# Substitutions in a minibinder against a SnoaL-like domain-containing protein

The target was a SnoaL-like domain-containing protein.

Target sequence: MSQTDIRTALTDLLFTPDLDLHEATDRHFAPDYRQRTDGEWADREGFVEHIAHLRTIVATGSVEVHDELYDGARYADRHTVEITKTDGSTVRTEVYVFGEFAPDGRFSRIEETTLMLHGSEADRNLGSAR

Starting binder sequence: SAEELLREVLEIAEELYETVQALRRTQERPGALSPENQRRGSELRHKAVRLLEKLAKANRAGDEEATRATIRAIRETIGEIREVLAAAN

All structures and effects on binding described here came from computational prediction, and none from laboratory measurement.

## Round 1: L6W+E14K+Y17V

In this model, L6W+E14K+Y17V appeared to leave the binder far worse at binding the target, with no reliable placement. On the binder's first helix, L6 had rested against target T86 and D87, and E14 had grazed target H53. Y17 had lain against target E49, H50 and H53, hydrogen-bonding to H50 and the A129 backbone. Valine lacks both the ring and the hydroxyl, a plausible cause of the decline. The starting design remained the incumbent, the best design so far.

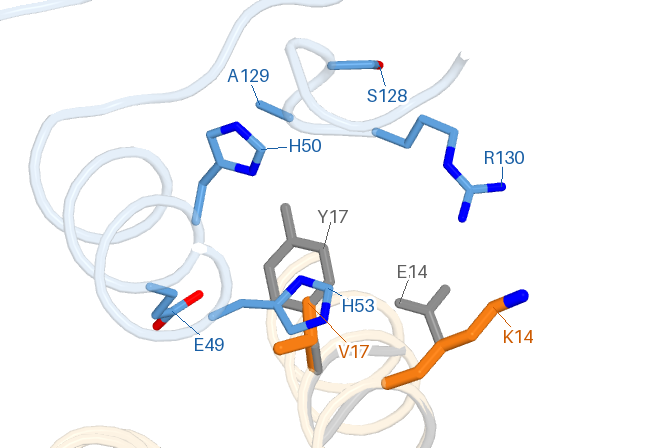
Y17V and E14K are overlaid on the earlier pose near target E49, H50 and H53, with old side chains in gray, new ones in orange and target residues in blue. Here and below, any dashes link polar atoms that lie close in one sampled model; only those that persist from model to model count as bonds in the text.

## Round 2: L10T+E18D+Q21F

L10T+E18D+Q21F in the binder was expected to lower affinity for the target sharply. These first-helix residues had supplied packing against target I57 and D87 (L10), a salt bridge to target R130 (E18) and a hydrogen bond to target E49 (Q21). The variant docked differently: T10 brushed target Y96, L115 and L117, F21 lay against target E68, L69 and A76, and D18 sat unfavorably near the acidic target D67. The new contacts apparently did not compensate, and the variant was discarded.

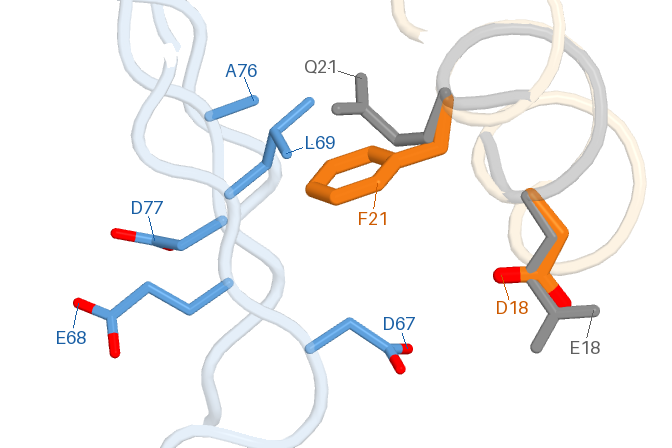
Q21F and E18D are shown near target D67, E68, L69 and A76, with the old binder overlaid on the new pose.

## Round 3: L10F+L52F

As for L10F+L52F, the binder ended up binding far worse in the prediction, and its position became uncertain. Binder L10 had fitted against target I57 and D87, and L52, on the second helix, against target A52, H53 and T56. Phenylalanine preserves hydrophobicity but is larger and flatter, so shape may have mattered at either site. Neither substitution was kept.

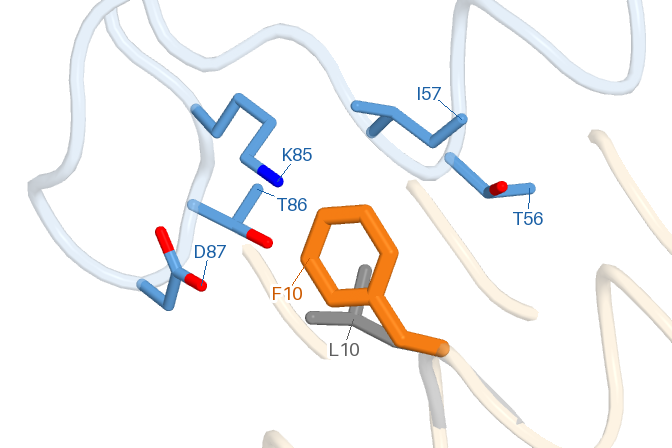
L10F is overlaid on the earlier pose beside target I57, T86 and D87.

## Round 4: L6F+R60Y

In this model, L6F+R60Y appeared to weaken binding greatly, leaving no dependable bound structure. Binder L6 had contacted target T86 and D87, and the second-helix R60 had contacted target P17. Rigid rings may have fitted these loop residues less well than aliphatic chains did. The incumbent was unchanged.

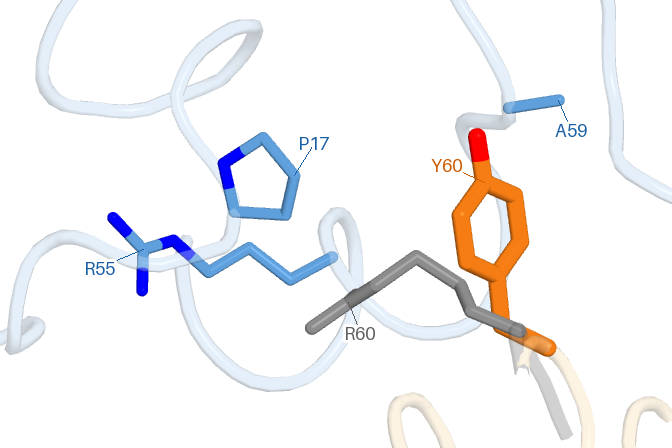
R60Y is overlaid on the earlier pose near target P17, R55 and A59.

## Round 5: Y17H+V49M

Y17H+V49M was expected to reduce affinity steeply, and the binder could not be placed with confidence. Histidine retains a ring but is shorter than tyrosine, and may have been unable to reproduce the hydrogen bonds of binder Y17 to target H50 and A129. Methionine also lengthened binder V49, a second-helix residue that had rested against target E49. Both were dropped.

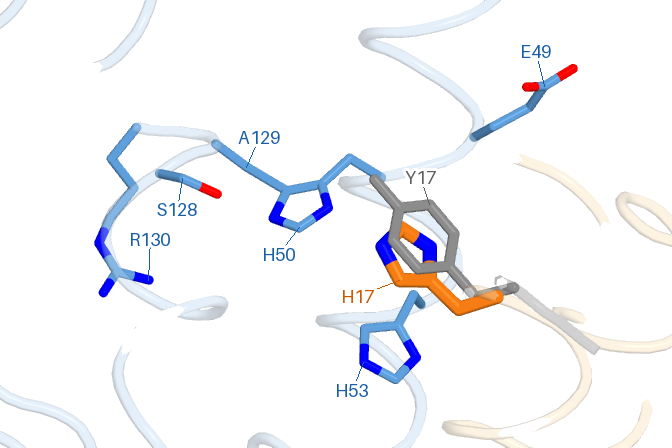
Y17H is shown with target E49, H50, H53 and A129.

## Round 6: A13F+E18Y+L52F

With A13F+E18Y+L52F, predicted binding ended up much poorer, and no trustworthy arrangement emerged. Binder A13 and L52 had both touched target T56 from neighboring helices, so enlarging them together may have crowded that spot. E18Y also removed the charge that had paired with target R130. The variant was set aside.

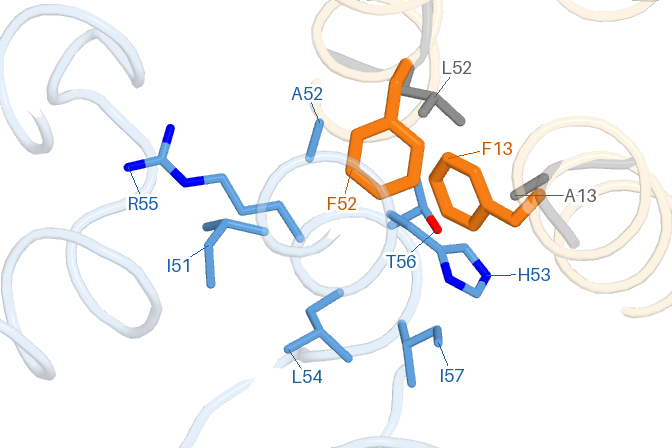
L52F and A13F are overlaid on the earlier pose near target A52, H53 and T56.

## Round 7: E18S+R25M

In this model, E18S+R25M appeared to leave the binder far less able to bind, without a settled position. Both first-helix residues had held the target's terminal R130, E18 through a salt bridge and R25 through a hydrogen bond to its backbone. Serine is uncharged and methionine has no side-chain donor, so the target's tail may have been released. Neither was retained.

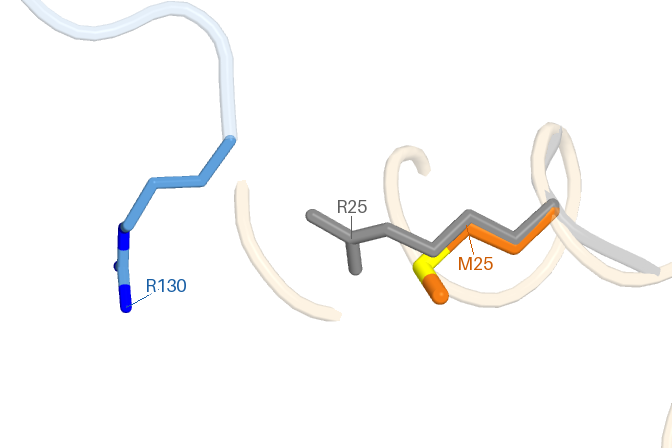
R25M is overlaid on the earlier pose beside target R130.

## Round 8: E14R+R45K

E14R+R45K was expected to cause a large loss of affinity, and the docking was unreliable. Binder R45, on the second helix, had formed salt bridges with target E45 and E49. Lysine keeps the charge but lacks the broad guanidinium group suited to bridging carboxylates. E14R meanwhile reversed a charge close to target H53. Either could have been responsible, and the incumbent stood.

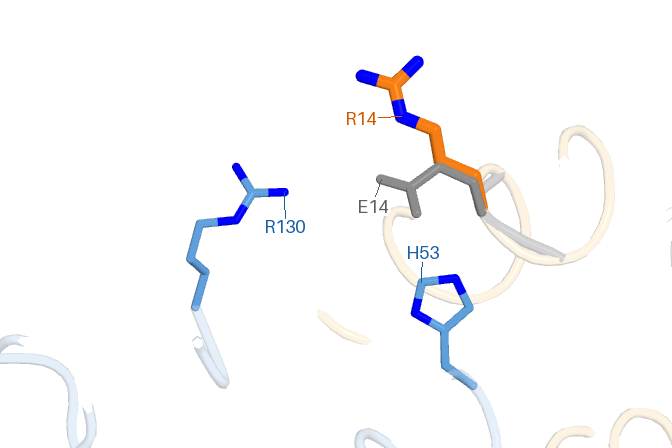
E14R is overlaid on the earlier pose near target H53 and R130.

## Round 9: L10F+A13I

As for L10F+A13I, the binder ended up with far weaker modelled binding and no credible placement. Binder L10 and A13, about one helical turn apart, had met target I57 and T56, respectively. Added bulk may have prevented the first helix from approaching these residues closely. The pair was rejected.

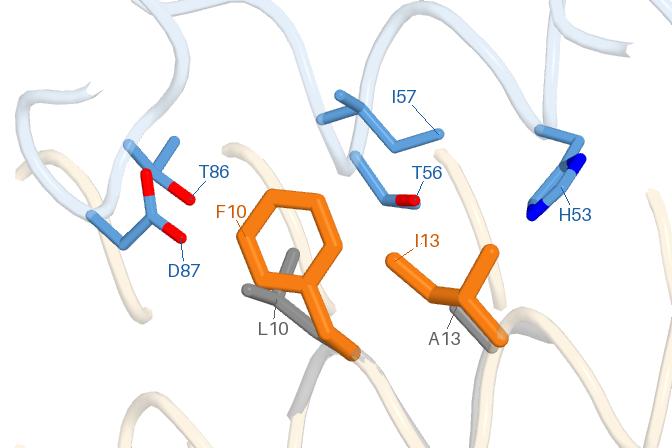
L10F and A13I are overlaid on the earlier pose near target T56, I57 and D87.

## Round 10: E14R+V20M

In this model, E14R+V20M appeared to impair binding severely, leaving the complex poorly defined. Binder V20, on the first helix, had sat against target E49, where methionine may have been too long. E14R had now featured in two unfavorable variants, suggesting that a positive charge near target H53 was unwelcome, although it was never tested alone. Neither substitution went forward.

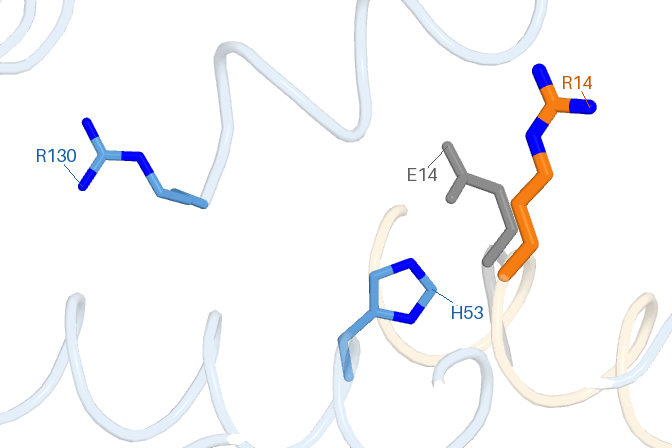
E14R is shown with target H53 and R130.

## Round 11: L6N+R24Q

L6N+R24Q was expected to lower affinity greatly, with no convincing bound position. Asparagine offered less nonpolar surface than binder L6 had presented to target T86 and D87. Binder R24, on the first helix, had only skimmed a patch including target W41, D43 and E49, but its charge may have complemented the acidic residues there. The incumbent was retained.

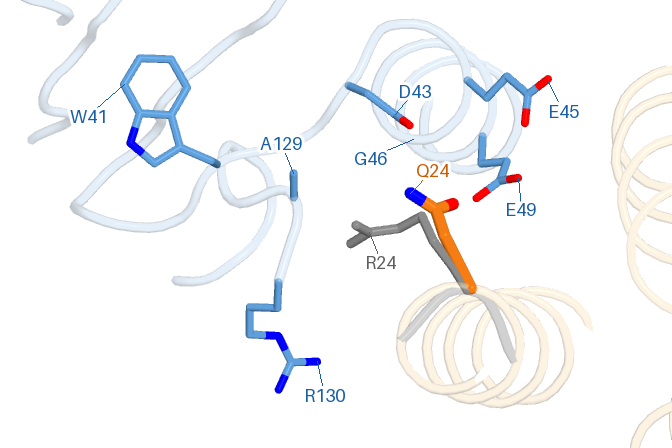
R24Q is overlaid on the earlier pose near target W41, D43, E49 and R130.

## Round 12: E14M+Y17H+R24D

With E14M+Y17H+R24D, the binder ended up binding far worse in the model, which could not locate it reliably. The variant removed binder E14's charge near target H53, shortened the well-connected Y17, and put an acid where R24 had approached target D43 and E49. Charge repulsion and lost tyrosine contacts were both plausible explanations. All three were discarded.

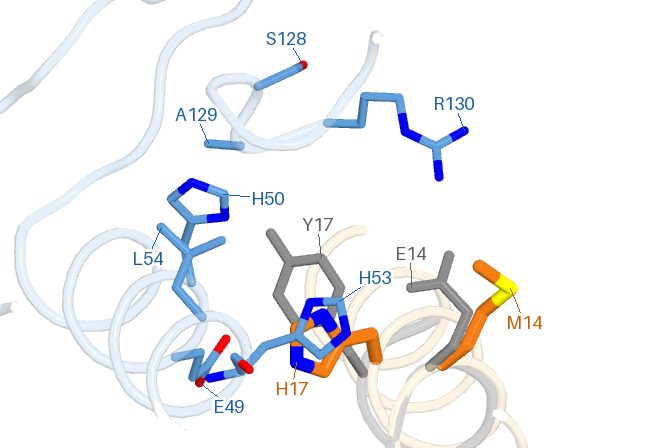
Y17H and E14M are overlaid on the earlier pose near target E49, H50 and H53.

## Round 13: E14S+R25K+A56Y

In this model, E14S+R25K+A56Y appeared to make the binder much poorer at binding, and its orientation was unresolved. Binder A56, on the second helix, had sat against target T56, where a rigid ring may have been hard to accommodate. The variant also altered binder E14, near target H53, and R25, which had hydrogen-bonded to the target R130 backbone. None was adopted.

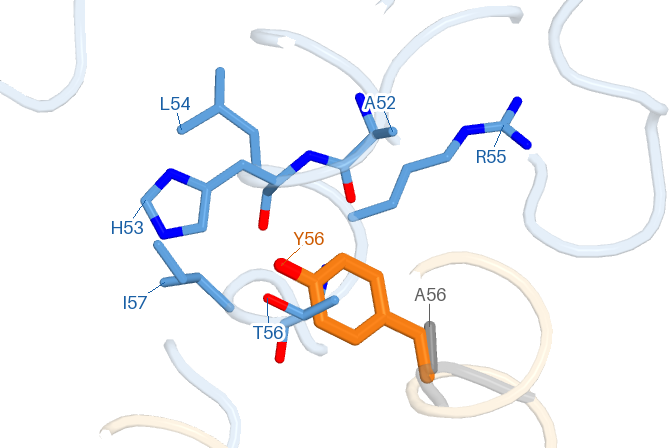
A56Y is overlaid on the earlier pose near target A52, R55 and T56.

## Round 14: R25K+L52F

R25K+L52F was expected to diminish affinity drastically, and no dependable complex resulted. Lysine may not have reproduced binder R25's hydrogen bond to the target R130 backbone. L52F had now appeared in three unfavorable combinations, consistent with, but not proof of, a preference for leucine against target A52, H53 and T56. The incumbent stayed.

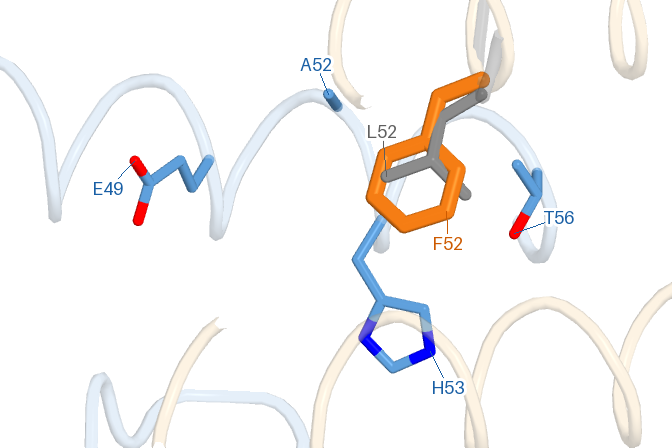
L52F is overlaid on the earlier pose beside target A52, H53 and T56.

## Round 15: Y17L+R60W

As for Y17L+R60W, predicted binding ended up far weaker, with the binder's location in doubt. Leucine could not supply binder Y17's side-chain hydrogen bonds, and tryptophan replaced the flexible R60 beside target P17 with a bulky ring system. Valine, histidine and leucine at position 17 had all accompanied large declines, suggesting a need for tyrosine's reach and hydroxyl. The starting design remained the incumbent.

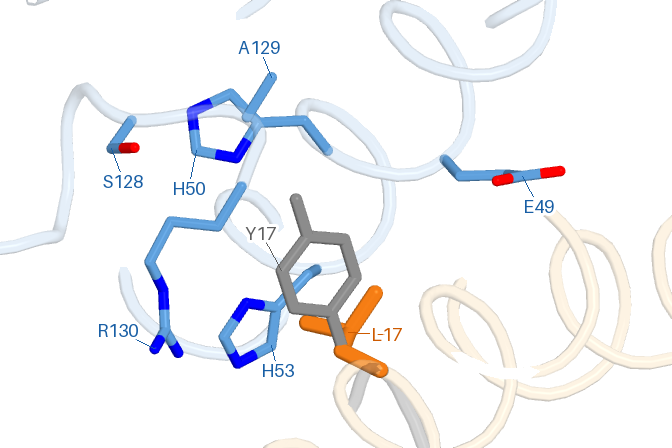
Y17L is overlaid on the earlier pose near target E49, H50, H53 and A129.

## Round 16: E14D+Q27M+E28K

In this model, E14D+Q27M+E28K appeared to leave the binder far better at binding the target. Whereas binder E14 had only grazed target H53, the shorter D14 hydrogen-bonded to it. Further along the first helix, E28 had been close to the like-charged target D43; K28 removed that repulsion while making only light contact. Neither Q27 nor M27 consistently touched the target, and binder R45 gained packing against target E45. A better-placed acid and better charge matching were plausible causes, though no substitution was isolated. This variant became the incumbent.

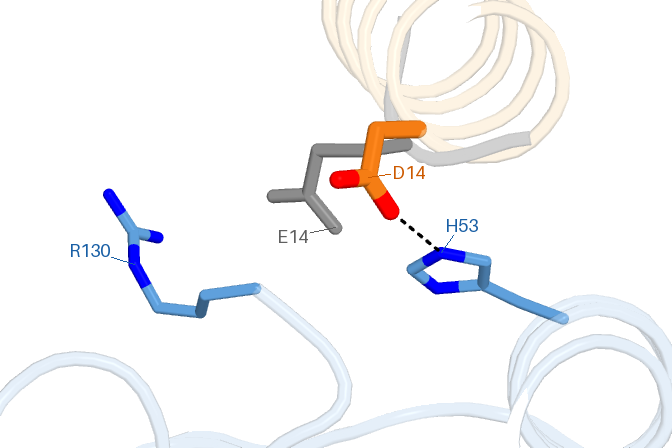
E14D is shown with target H53 and R130.

## Round 17: Q21M+E53H

Q21M+E53H was expected to lower affinity far below that of the new incumbent. Binder Q21 had hydrogen-bonded to target E49, while the second-helix E53 had lain against target L21 and formed a salt bridge with target R55. Neither replacement maintained contact with the target. The binder shifted, separating its L6 from target D87 and breaking its R45 salt bridge to target E45. Loss of the acid opposite R55 may have contributed to this movement. The round 16 design was kept.

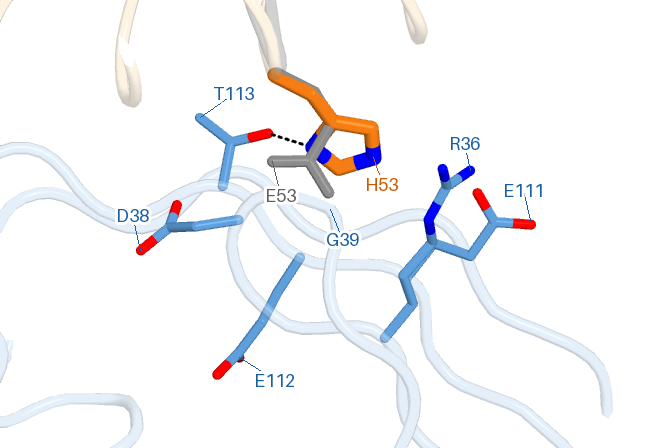
E53H is shown near target R36, D38 and E111, with the old binder overlaid on the new pose.

## Round 18: H46R+A56K

As for H46R+A56K, the binder ended up binding better in the prediction. On its second helix, A56 had touched only target T56. K56 lay along target R55 and T56 and hydrogen-bonded to the target P17 backbone, despite the nearby positive charge of R55. Lysine's flexibility may have allowed a fit unavailable to the tyrosine of round 13. Binder R46 only brushed target E45, to which H46 had hydrogen-bonded, and Q21 lost its hydrogen bond to target E49, so that bond seemed dispensable. The contacts pointed toward K56, but the effects were not separated. Both substitutions were kept.

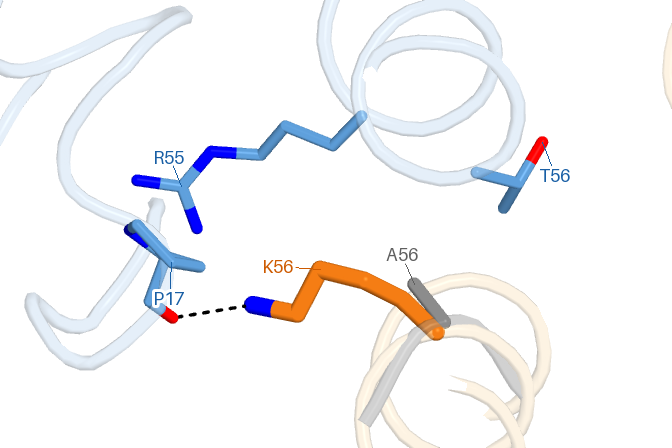
A56K is shown with target P17, R55 and T56.

## Final design and the target's preferences

The round 18 design, carrying E14D+Q27M+E28K+H46R+A56K, was the best overall. It was predicted to bind far better than the starting design, with a confidently modelled interface.

Final binder sequence: SAEELLREVLEIADELYETVQALRRTMKRPGALSPENQRRGSELRRKAVRLLEKLKKANRAGDEEATRATIRAIRETIGEIREVLAAAN

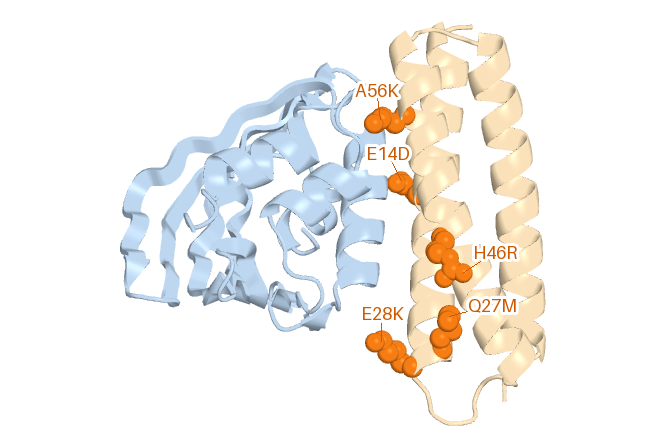
The whole final complex is shown with the target in pale blue, the binder in pale orange and the side chains that differ from the start as orange spheres.

The predictions favored closely fitting side chains along the target helix that bears E49, H50, H53 and T56. Binder Y17 supplied a ring and a hydrogen bond to target H50, flanked by compact valines at 20 and 49 against target E49. Leucine suited binder position 52 against target A52, H53 and T56, and positions 6 and 10 against target I57, T86 and D87.

Around this core, the predictions favored complementary polar groups. In the final model, binder D14 hydrogen-bonded to target H53, while binder K28, R45 and E53 formed salt bridges with target D43, E49 and R55, respectively. Long, flexible binder K56 and R60 reached the target backbone, the former at P17 and the latter at V58 and A59.

The predictions argued against aromatic rings at binder positions 6, 10, 13, 52, 56 and 60, replacement of Y17, positive charge at 14, acids facing target D43, and loss of the acid at 53. Variants that altered binder E18 or R25 also fared poorly, although their initial bonds to target R130 were not evident in the final model. Because every round combined substitutions, these preferences remained inferences about individual positions.